# Shaping a minibinder for an HSP90-like ATPase domain

The surface this binder covers is mostly helical, with exposed leucines and a valine among histidines and charged side chains, and a strand at one edge. It belongs to a histidine kinase/HSP90-like ATPase domain-containing protein from a Flavobacteriales bacterium.

Target sequence: MSLQQPSVDQMRGQMLAHGADAVLWDHSGTLTRADLEAAVGRVEAGSLAAGDPVAVRKRLISVLVEGVENILHHGGEDQAAEGRVLVGRTGGAYRIVLLNHVELATAALLQHRIEVLNAMDEVALKEHYLMLLSNDARTARGGAGLGLLTMARRSQRPMQVSIATNGDGRAVFCLELVVPREG

Starting 94-residue minibinder: FDDDDDDDDFDDFDFSDDFEELKEFLLKEIEEEKDEMSKFLRENGFPGFDEEDFEENIKFFMGLKSPKAMLLYFFSFVKIFAQVALEIKEEKKQ

Folding the sequences together gives this model.
């Protein structure tokens, strides 16, 4: 079966069709640190306005930051990375959709690690997080996979991944995260 | 004081040695699969694995605490790269 590239309009349309109350942030194209800061501000304000508990808002922001940092990490050091970030709210949860272009092998490794993370329970995730934090994997480039672990622990729902090739030697990597508003 | 696994339990019966042997065997298989897929990718116009990306994946594997998790890791790795390889071959057959 061919890998399928999700379209920008399909992702937005699916979010609205599932009863999204709001699209809080929709960014396409070049992402910078400033764009991340603006997204955080907008999403935080939306969560406050919706009456979310502090714990929910903190988890939402943590997942957003780590997701966007993943895009920036794989996009290059000298320049902002190309990608898409879509954040919506659907009654009982926030949905974050992240899309970027990476080398195909990198996309496959990310999908692979995410599938394993999705099969781990909360205790196993915490143990792995603590192990990675303690073993001097804290390099200038960030800890070894702590971002994905943080997203797994904070979203509290399985992460959804898709990969598509587009014929130019790169892959489109799409990650969807769900952060429940309960709690 | 809680060394409940010291008796003739799984740990005392060399299960810890068997667990480490399984880990070493699977690590070797994963590295061989990585080498084969890197070659396949390069032959088909894609870069092979980035060393930093693969090293992060291996560090994740090395921290797994159960045979079930290790086997899941291994089979997921093989499955995903088999899927990638099949997609590349289908594109070339058009």
């Amino acid at each position: 079966m061919s890998l399928q590239q999700p379209s920008v309009d399909q992702m937005r349309g699916q979010m609205l069709a599932h009863g999204a109350d709001a699209v809080l942030w929709d960014h396409s194209g070049t992402l910078t640190r400033a764009d991340l800061e603006a997204a955080v501000g907008r999403v935080e304000a939306g969560s406050l306005a919706a009456g979310d508990p502090v714990a929910v808002r903190k988890r939402l922001i943590s997942v957003l930051v780590e997701g966007v940092e993943n895009i920036l990490h794989h996009g290059g050091e000298d320049q902002a990375a190309e990608g898409r970030v879509l954040v919506g709210r659907t009654g009982g949860a926030y949905r974050i959709v992240l899309l970027n272009h990476v080398e195909l092998a990198t996309a496959a490794l990310l999908q692979h690690r995410i599938e394993v993370l999705n099969a781990m329970d909360e205790v196993a995730l915490k143990e792995h997080y603590l192990m990675l934090l303690s073993n001097d994997a804290r390099t200038a480039r960030g800890g070894a996979g702590l971002g994905l672990l943080t997203m797994a622990r904070r979203s509290q729902r399985p992460m959804q991944v898709s990969i598509a090739t587009n014929g130019d030697g790169r892959a489109v990597f799409c990650l969807e995260l769900v952060v429940p508003r309960e709690g | 004081f809680d060394d409940d696994d010291d008796d003739d339990d799984f740990d005392d019966f060399d299960f810890s040695d068997d667990f480490e042997e399984l880990k070493e065997f699977l690590l070797k298989e994963i590295e061989e699969e990585k080498d084969e897929m890197s070659k396949f990718l390069r032959e088909n116009g894609f870069p092979g694995f980035d060393e930093e990306d693969f090293e992060e994946n291996i560090k994740f594997f090395m921290g797994l605490k159960s045979p079930k998790a290790m086997l899941l890791y291994f089979f997921s790795f093989v499955k995903i790269f088999a899927q990638v390889a099949l997609e590349i071959k289908e594109e070339k057959k058009q």

All structures and binding outcomes here are computed predictions, not measurements. Each design is made from, and compared with, the best so far, called the working design. Residues belong to the binder unless marked as the target's.

## Glu56Asp and Phe60Met

In helix 2, Glu56 forms a salt bridge with target Arg113, and Phe60 lies against target Arg113, Val116, Leu117 and His128. Do Glu56Asp and Phe60Met make the binder bind better?

No, predicted binding is far worse. No reliable placement emerges. A shorter acid and a lost ring could each be responsible.

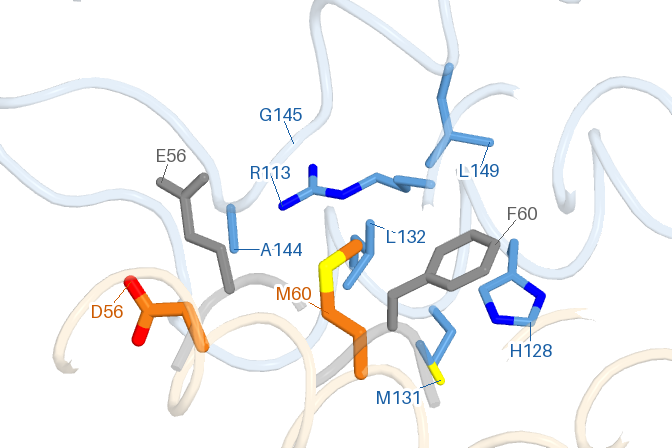
Phe60Met and Glu56Asp near target Arg113 and His128, with old side chains gray, new ones orange and target residues blue. Only one of the repeated predictions is pictured each time, with dashes for its possible hydrogen bonds; only those that persist from model to model count as bonds in the text.

## Lys59Tyr

Lys59, in helix 2, has no lasting contact with the target. Is binding tighter or looser after Lys59Tyr?

Much looser, the prediction says. The binder's position becomes uncertain, which the contacts do not explain.

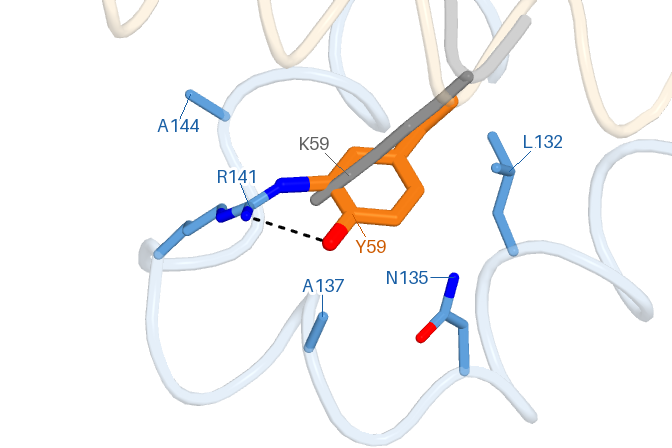
Lys59Tyr with target Leu132, Asn135 and Arg141.

## Phe49Tyr

The loop residue Phe49 rests on target Ala105 and Leu109. With Phe49Tyr, would the complex be more or less stable?

About equally stable, as modelled. Tyrosine keeps both contacts, suggesting room for its hydroxyl. The working design retains Phe49.

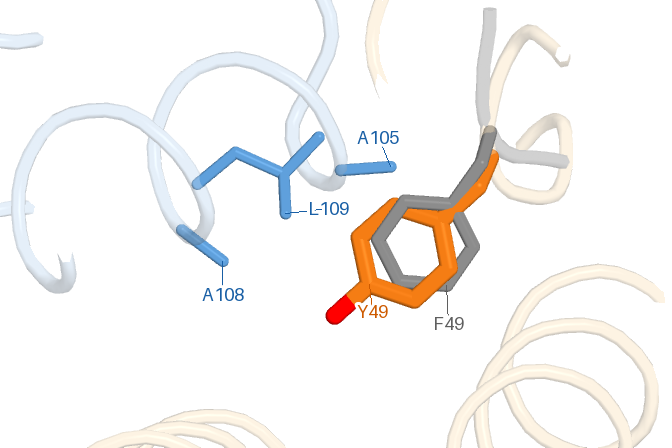
Phe49Tyr with target Ala105, Ala108 and Leu109.

## Pro47Tyr and Glu56Leu

Pro47, in a loop, grazes target Glu103 and Ala105, while Glu56 pairs with target Arg113. Do Pro47Tyr and Glu56Leu improve binding?

No, computed binding falls sharply. No convincing complex forms, perhaps because leucine cannot make the salt bridge or the loop needs proline's stiffness.

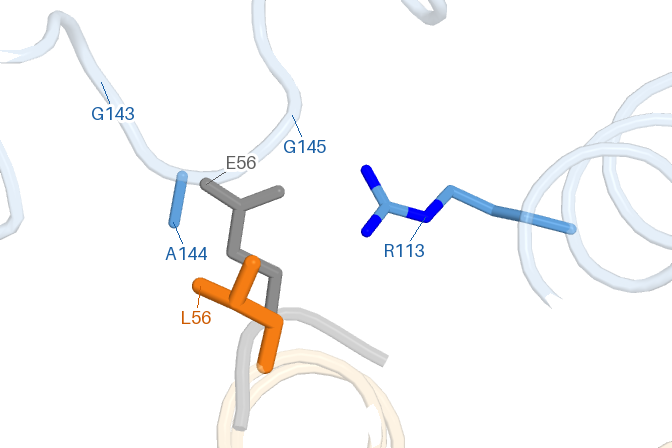
Glu56Leu with target Arg113 and Gly145.

## Phe54Leu, Asn57Glu and Phe77Tyr

In helix 2, Phe54 touches target Leu109, and Asn57 hydrogen-bonds to that leucine's backbone and to target His112. Phe77, in helix 3, meets the same histidine. Tighter or looser after Phe54Leu, Asn57Glu and Phe77Tyr?

Far looser in the prediction. The binder has no clear placement. Glutamate lacks asparagine's hydrogen-bond donor, a plausible cause, though the other substitutions may contribute.

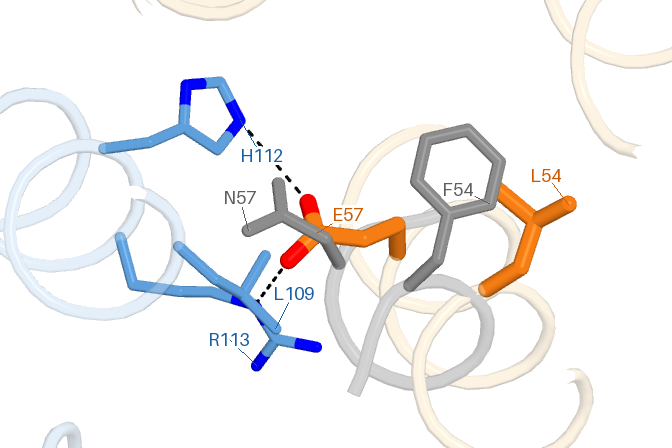
Asn57Glu and Phe54Leu with target Leu109, His112 and Arg113.

## Asn57Ala, Lys65Tyr and Ile80Thr

Asn57 bonds to target Leu109 and His112, loop residue Lys65 brushes target Glu127, and Ile80 in helix 3 sits against target Ala108, Gln111 and His112. Would Asn57Ala, Lys65Tyr and Ile80Thr make the complex more or less stable?

Much less stable, as computed. No dependable arrangement appears, possibly because hydrogen bonds and nonpolar bulk are removed together.

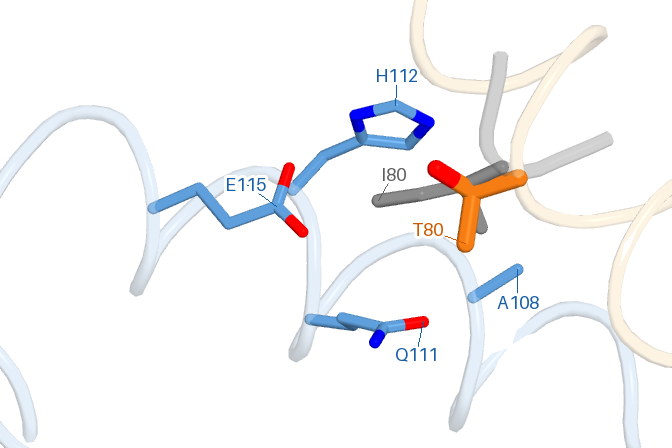
Ile80Thr with target Ala108, Gln111 and His112.

## Gly63Ala

Gly63, at the end of helix 2, only skims target His128 and Met131. Does Gly63Ala make the binder bind better?

Yes, predicted binding goes up. Ala63 nestles against target Met131 and Leu132, and Asn57 gains contact with target Arg113. The methyl group probably fills a small gap and may steady the helix. It joins the working design.

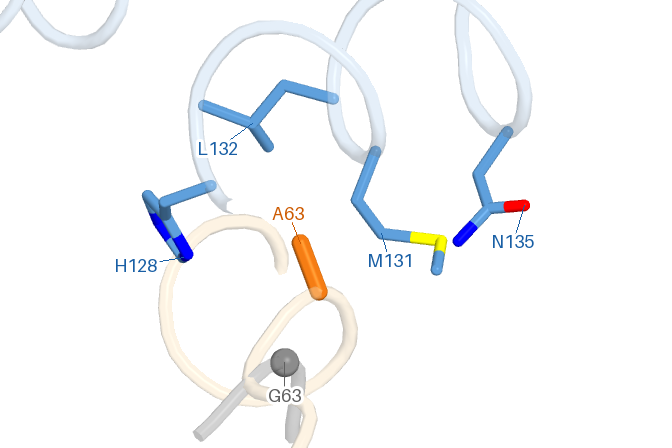
Gly63Ala with target His128, Met131 and Leu132.

## Tyr73Phe and Ser76Leu

In helix 3, Tyr73 lies on target His112 and Val116, and Ser76 hydrogen-bonds to target Glu115. Tighter or looser after Tyr73Phe and Ser76Leu?

Tighter, by prediction. Phe73 keeps the old contacts, and Leu76 covers target Glu115 and Val116, although Glu56 loses its salt bridge. Added nonpolar packing may outweigh the lost polar bonds, but neither substitution is tested alone. Both carry forward.

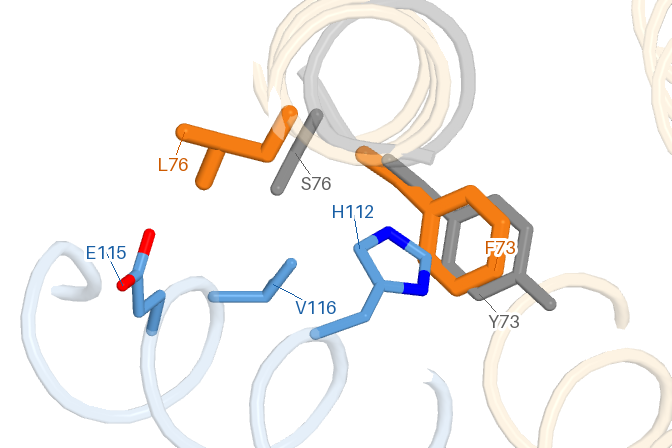
Ser76Leu and Tyr73Phe with target His112, Glu115 and Val116.

## Asn57Gln, Ala69Met and Glu87Met

Asn57 now bonds to target Leu109, His112 and Arg113. In helix 3, Ala69 has no regular partner, and Glu87 grazes target Met1 and Leu3. With Asn57Gln, Ala69Met and Glu87Met, would the complex be more or less stable?

More stable, as modelled. Gln57 preserves the hydrogen bonds, Met69 reaches target Met120, and Met87 lies along the target strand from Ile163 to Thr165. Phe54 eases off target Leu109. The flexible methionines plausibly widen the interface, though credit belongs to the set. All three enter the working design.

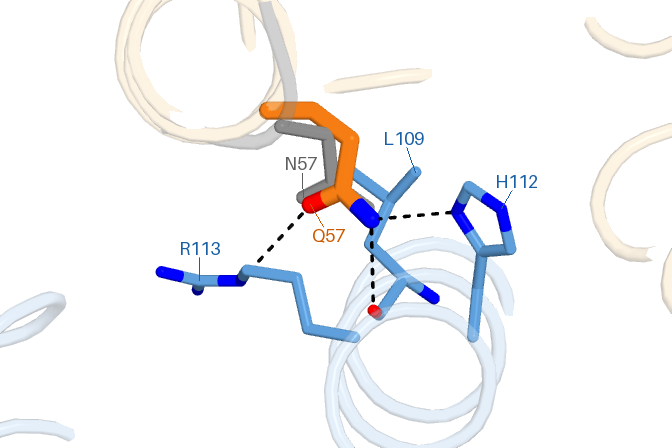
Asn57Gln with target Leu109, His112 and Arg113.

## Phe54Tyr, Leu64Phe and Met69Arg

Phe54 just brushes target Leu109, loop residue Leu64 leans on target His128, and Met69 meets target Met120. Do Phe54Tyr, Leu64Phe and Met69Arg improve binding?

No, it is predicted to be far worse. The binder shifts, none of the new side chains holds a contact, and Lys79 loses its salt bridge to target Glu115. Extra bulk or charge may spoil the fit.

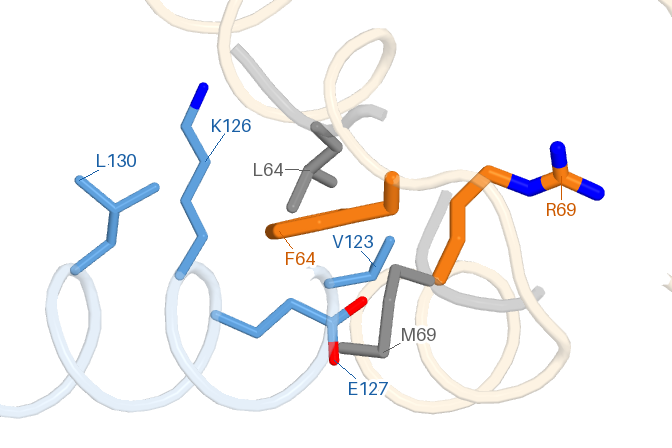
Leu64Phe and Met69Arg, with the old binder overlaid, near target Val123, Lys126, Glu127 and Leu130.

## Phe73Ile, Lys79Pro and Ile88Met

Along helix 3, Phe73 touches target His112 and Val116, Lys79 pairs with target Glu115, and Ile88 meets target Leu104. Tighter or looser after Phe73Ile, Lys79Pro and Ile88Met?

Far looser, as computed. The binder finds no settled position. Proline is a likely suspect, since it removes the charge and disrupts helices, but its effect is not isolated.

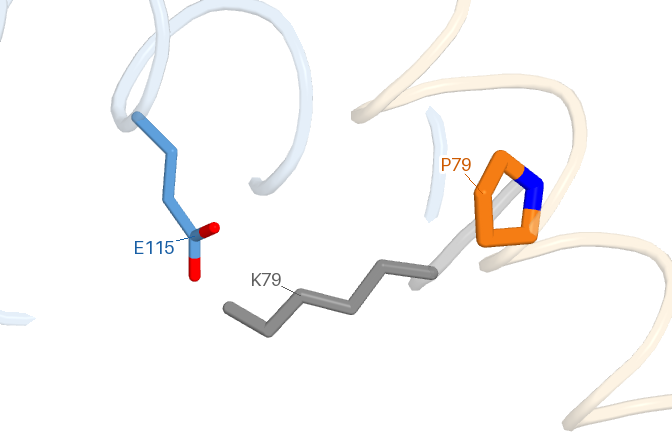
Lys79Pro with target Glu115.

## Leu76Phe, Ile88Val and Glu91Tyr

In helix 3, Leu76 covers target Glu115 and Val116, Ile88 touches target Leu104, and Glu91 hydrogen-bonds to target Thr165. Would Leu76Phe, Ile88Val and Glu91Tyr leave the complex more or less stable?

About equally stable in the prediction. Phe76 keeps both partners, Val88 and Tyr91 make only glancing contact, and Phe60 gains a backbone hydrogen bond to target His128. Gains and losses may cancel. The working design is unchanged.

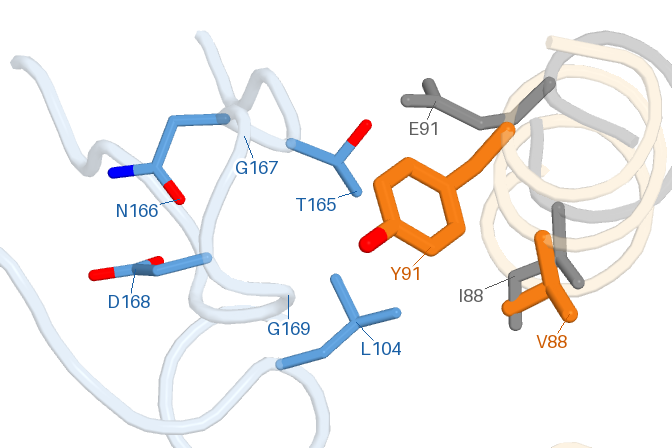
Glu91Tyr and Ile88Val with target Leu104 and Thr165 through Gly169.

## Met62Trp and Glu91Leu

Met62, in helix 2, has no consistent target contact, while Glu91 bonds to target Thr165. Do Met62Trp and Glu91Leu make the binder bind better?

No, modelled binding is far worse. No trustworthy complex results. Because the previous design tolerates losing Glu91's bond, the bulky tryptophan may be disturbing the binder's fold.

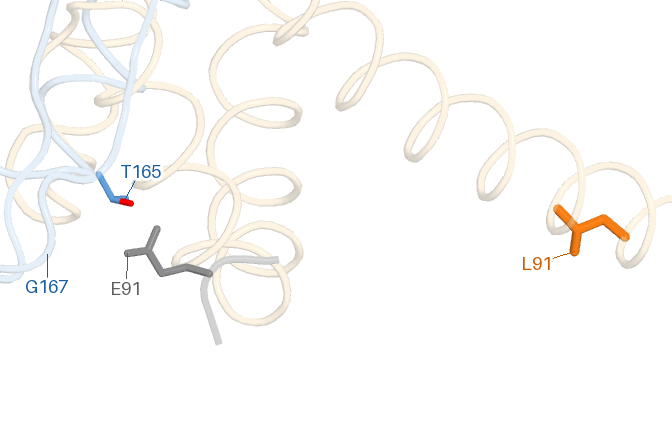
Glu91Leu with target Thr165 and Gly167.

## Phe54Tyr

Phe54 hardly reaches target Leu109. Tighter or looser after Phe54Tyr alone?

Far looser, by prediction. One added hydroxyl leaves the placement unresolved. So faint a contact cannot explain this, and the ring may instead support the binder's nonpolar core.

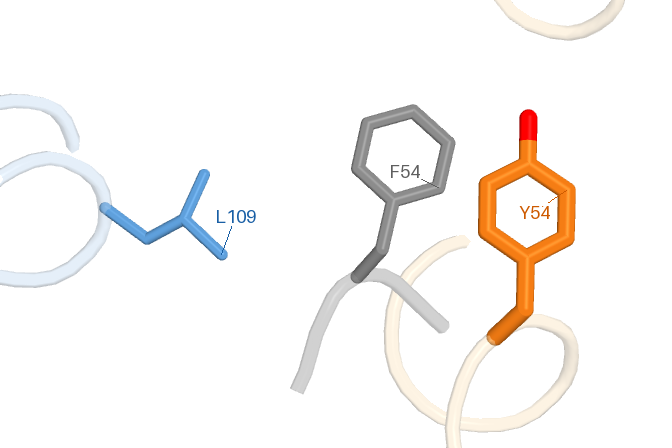
Phe54Tyr with target Leu109.

## Glu52Asp, Phe54Lys and Glu56Gln

In helix 2, Glu52 grazes target Arg141, Glu56 rests against that arginine, and Phe54 skims target Leu109. With Glu52Asp, Phe54Lys and Glu56Gln, would the complex be more or less stable?

Much less stable, as modelled. No definite binding position emerges. Lysine may be ill-suited to a nonpolar site, and losing negative charge near the target's arginines could also hurt.

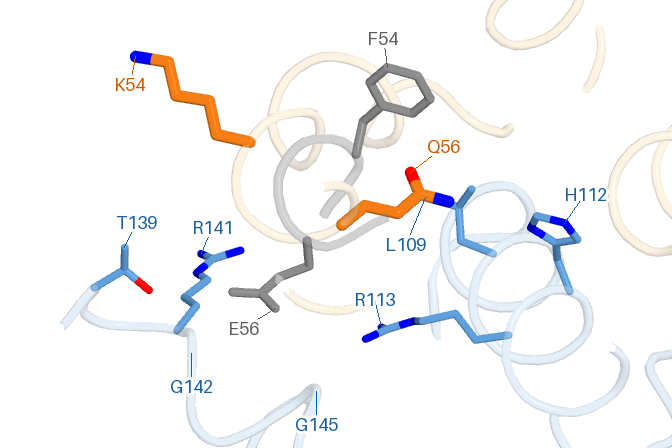
Glu56Gln and Phe54Lys with target Leu109, Arg113 and Arg141.

## Leu64Ile

Leu64 leans on target His128 from the loop after helix 2. Does Leu64Ile improve binding?

No, predicted binding drops steeply. The binder moves, Ile64 holds no contact, and Ala63 and Phe60 part from target Met131 and Met120, respectively. Shape seems to matter here, as isoleucine is the same size but branches nearer the backbone.

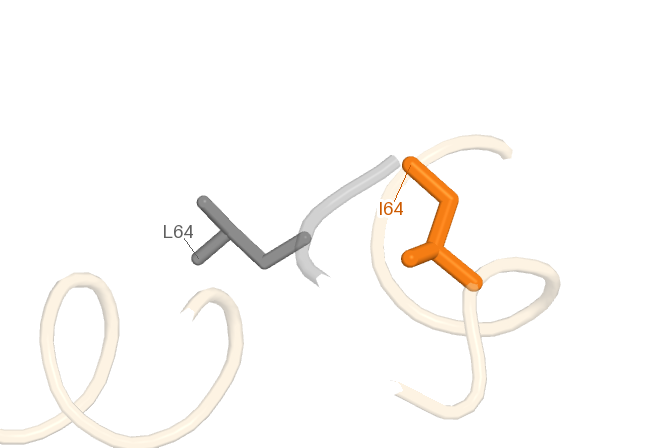
Leu64Ile, with the old binder overlaid and no target residue close enough to draw.

## What this target wants

The best design overall carries Asn57Gln, Gly63Ala, Ala69Met, Tyr73Phe, Ser76Leu and Glu87Met. It is predicted to bind far better than the start, with a confidently modelled interface.

Final sequence: FDDDDDDDDFDDFDFSDDFEELKEFLLKEIEEEKDEMSKFLRENGFPGFDEEDFEEQIKFFMALKSPKMMLLFFFLFVKIFAQVALMIKEEKKQ

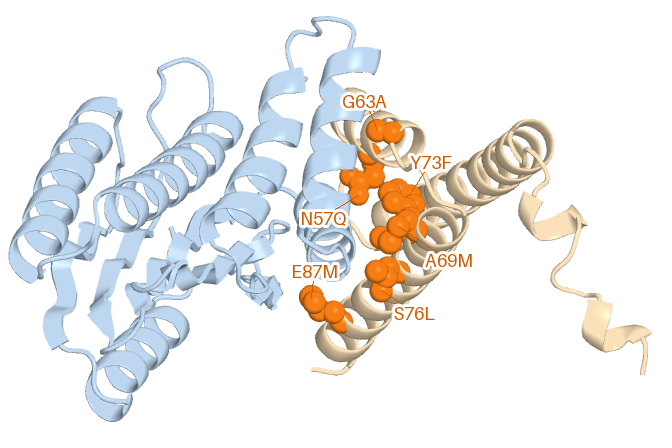
The final complex, with the target pale blue, the binder pale orange and side chains that differ from the start as orange spheres.

The predictions favor nonpolar cover along the target helix from Leu104 to Leu117, supplied by phenylalanines at binder positions 46, 49, 60, 73, 77 and 81, together with Leu76, Ile80 and Val84. Tyrosine is tolerated at 49, as phenylalanine appears to be at 76. Polar anchors accompany this cover: an amide at 57 for target Leu109, His112 and Arg113, Asp53 for target Thr106 and Arg141, and Lys79 for target Glu115.

At the edges, the predictions favor alanine at 63 and, as part of a combined change, methionines at 69 and 87. They argue against replacing Phe54 or Leu64, even conservatively, and against tyrosine at 59. Less certainly, because these come with other substitutions, they disfavor changes at 56 and 60, tryptophan at 62 and proline at 79. A residue that scarcely meets the target is not necessarily free to change.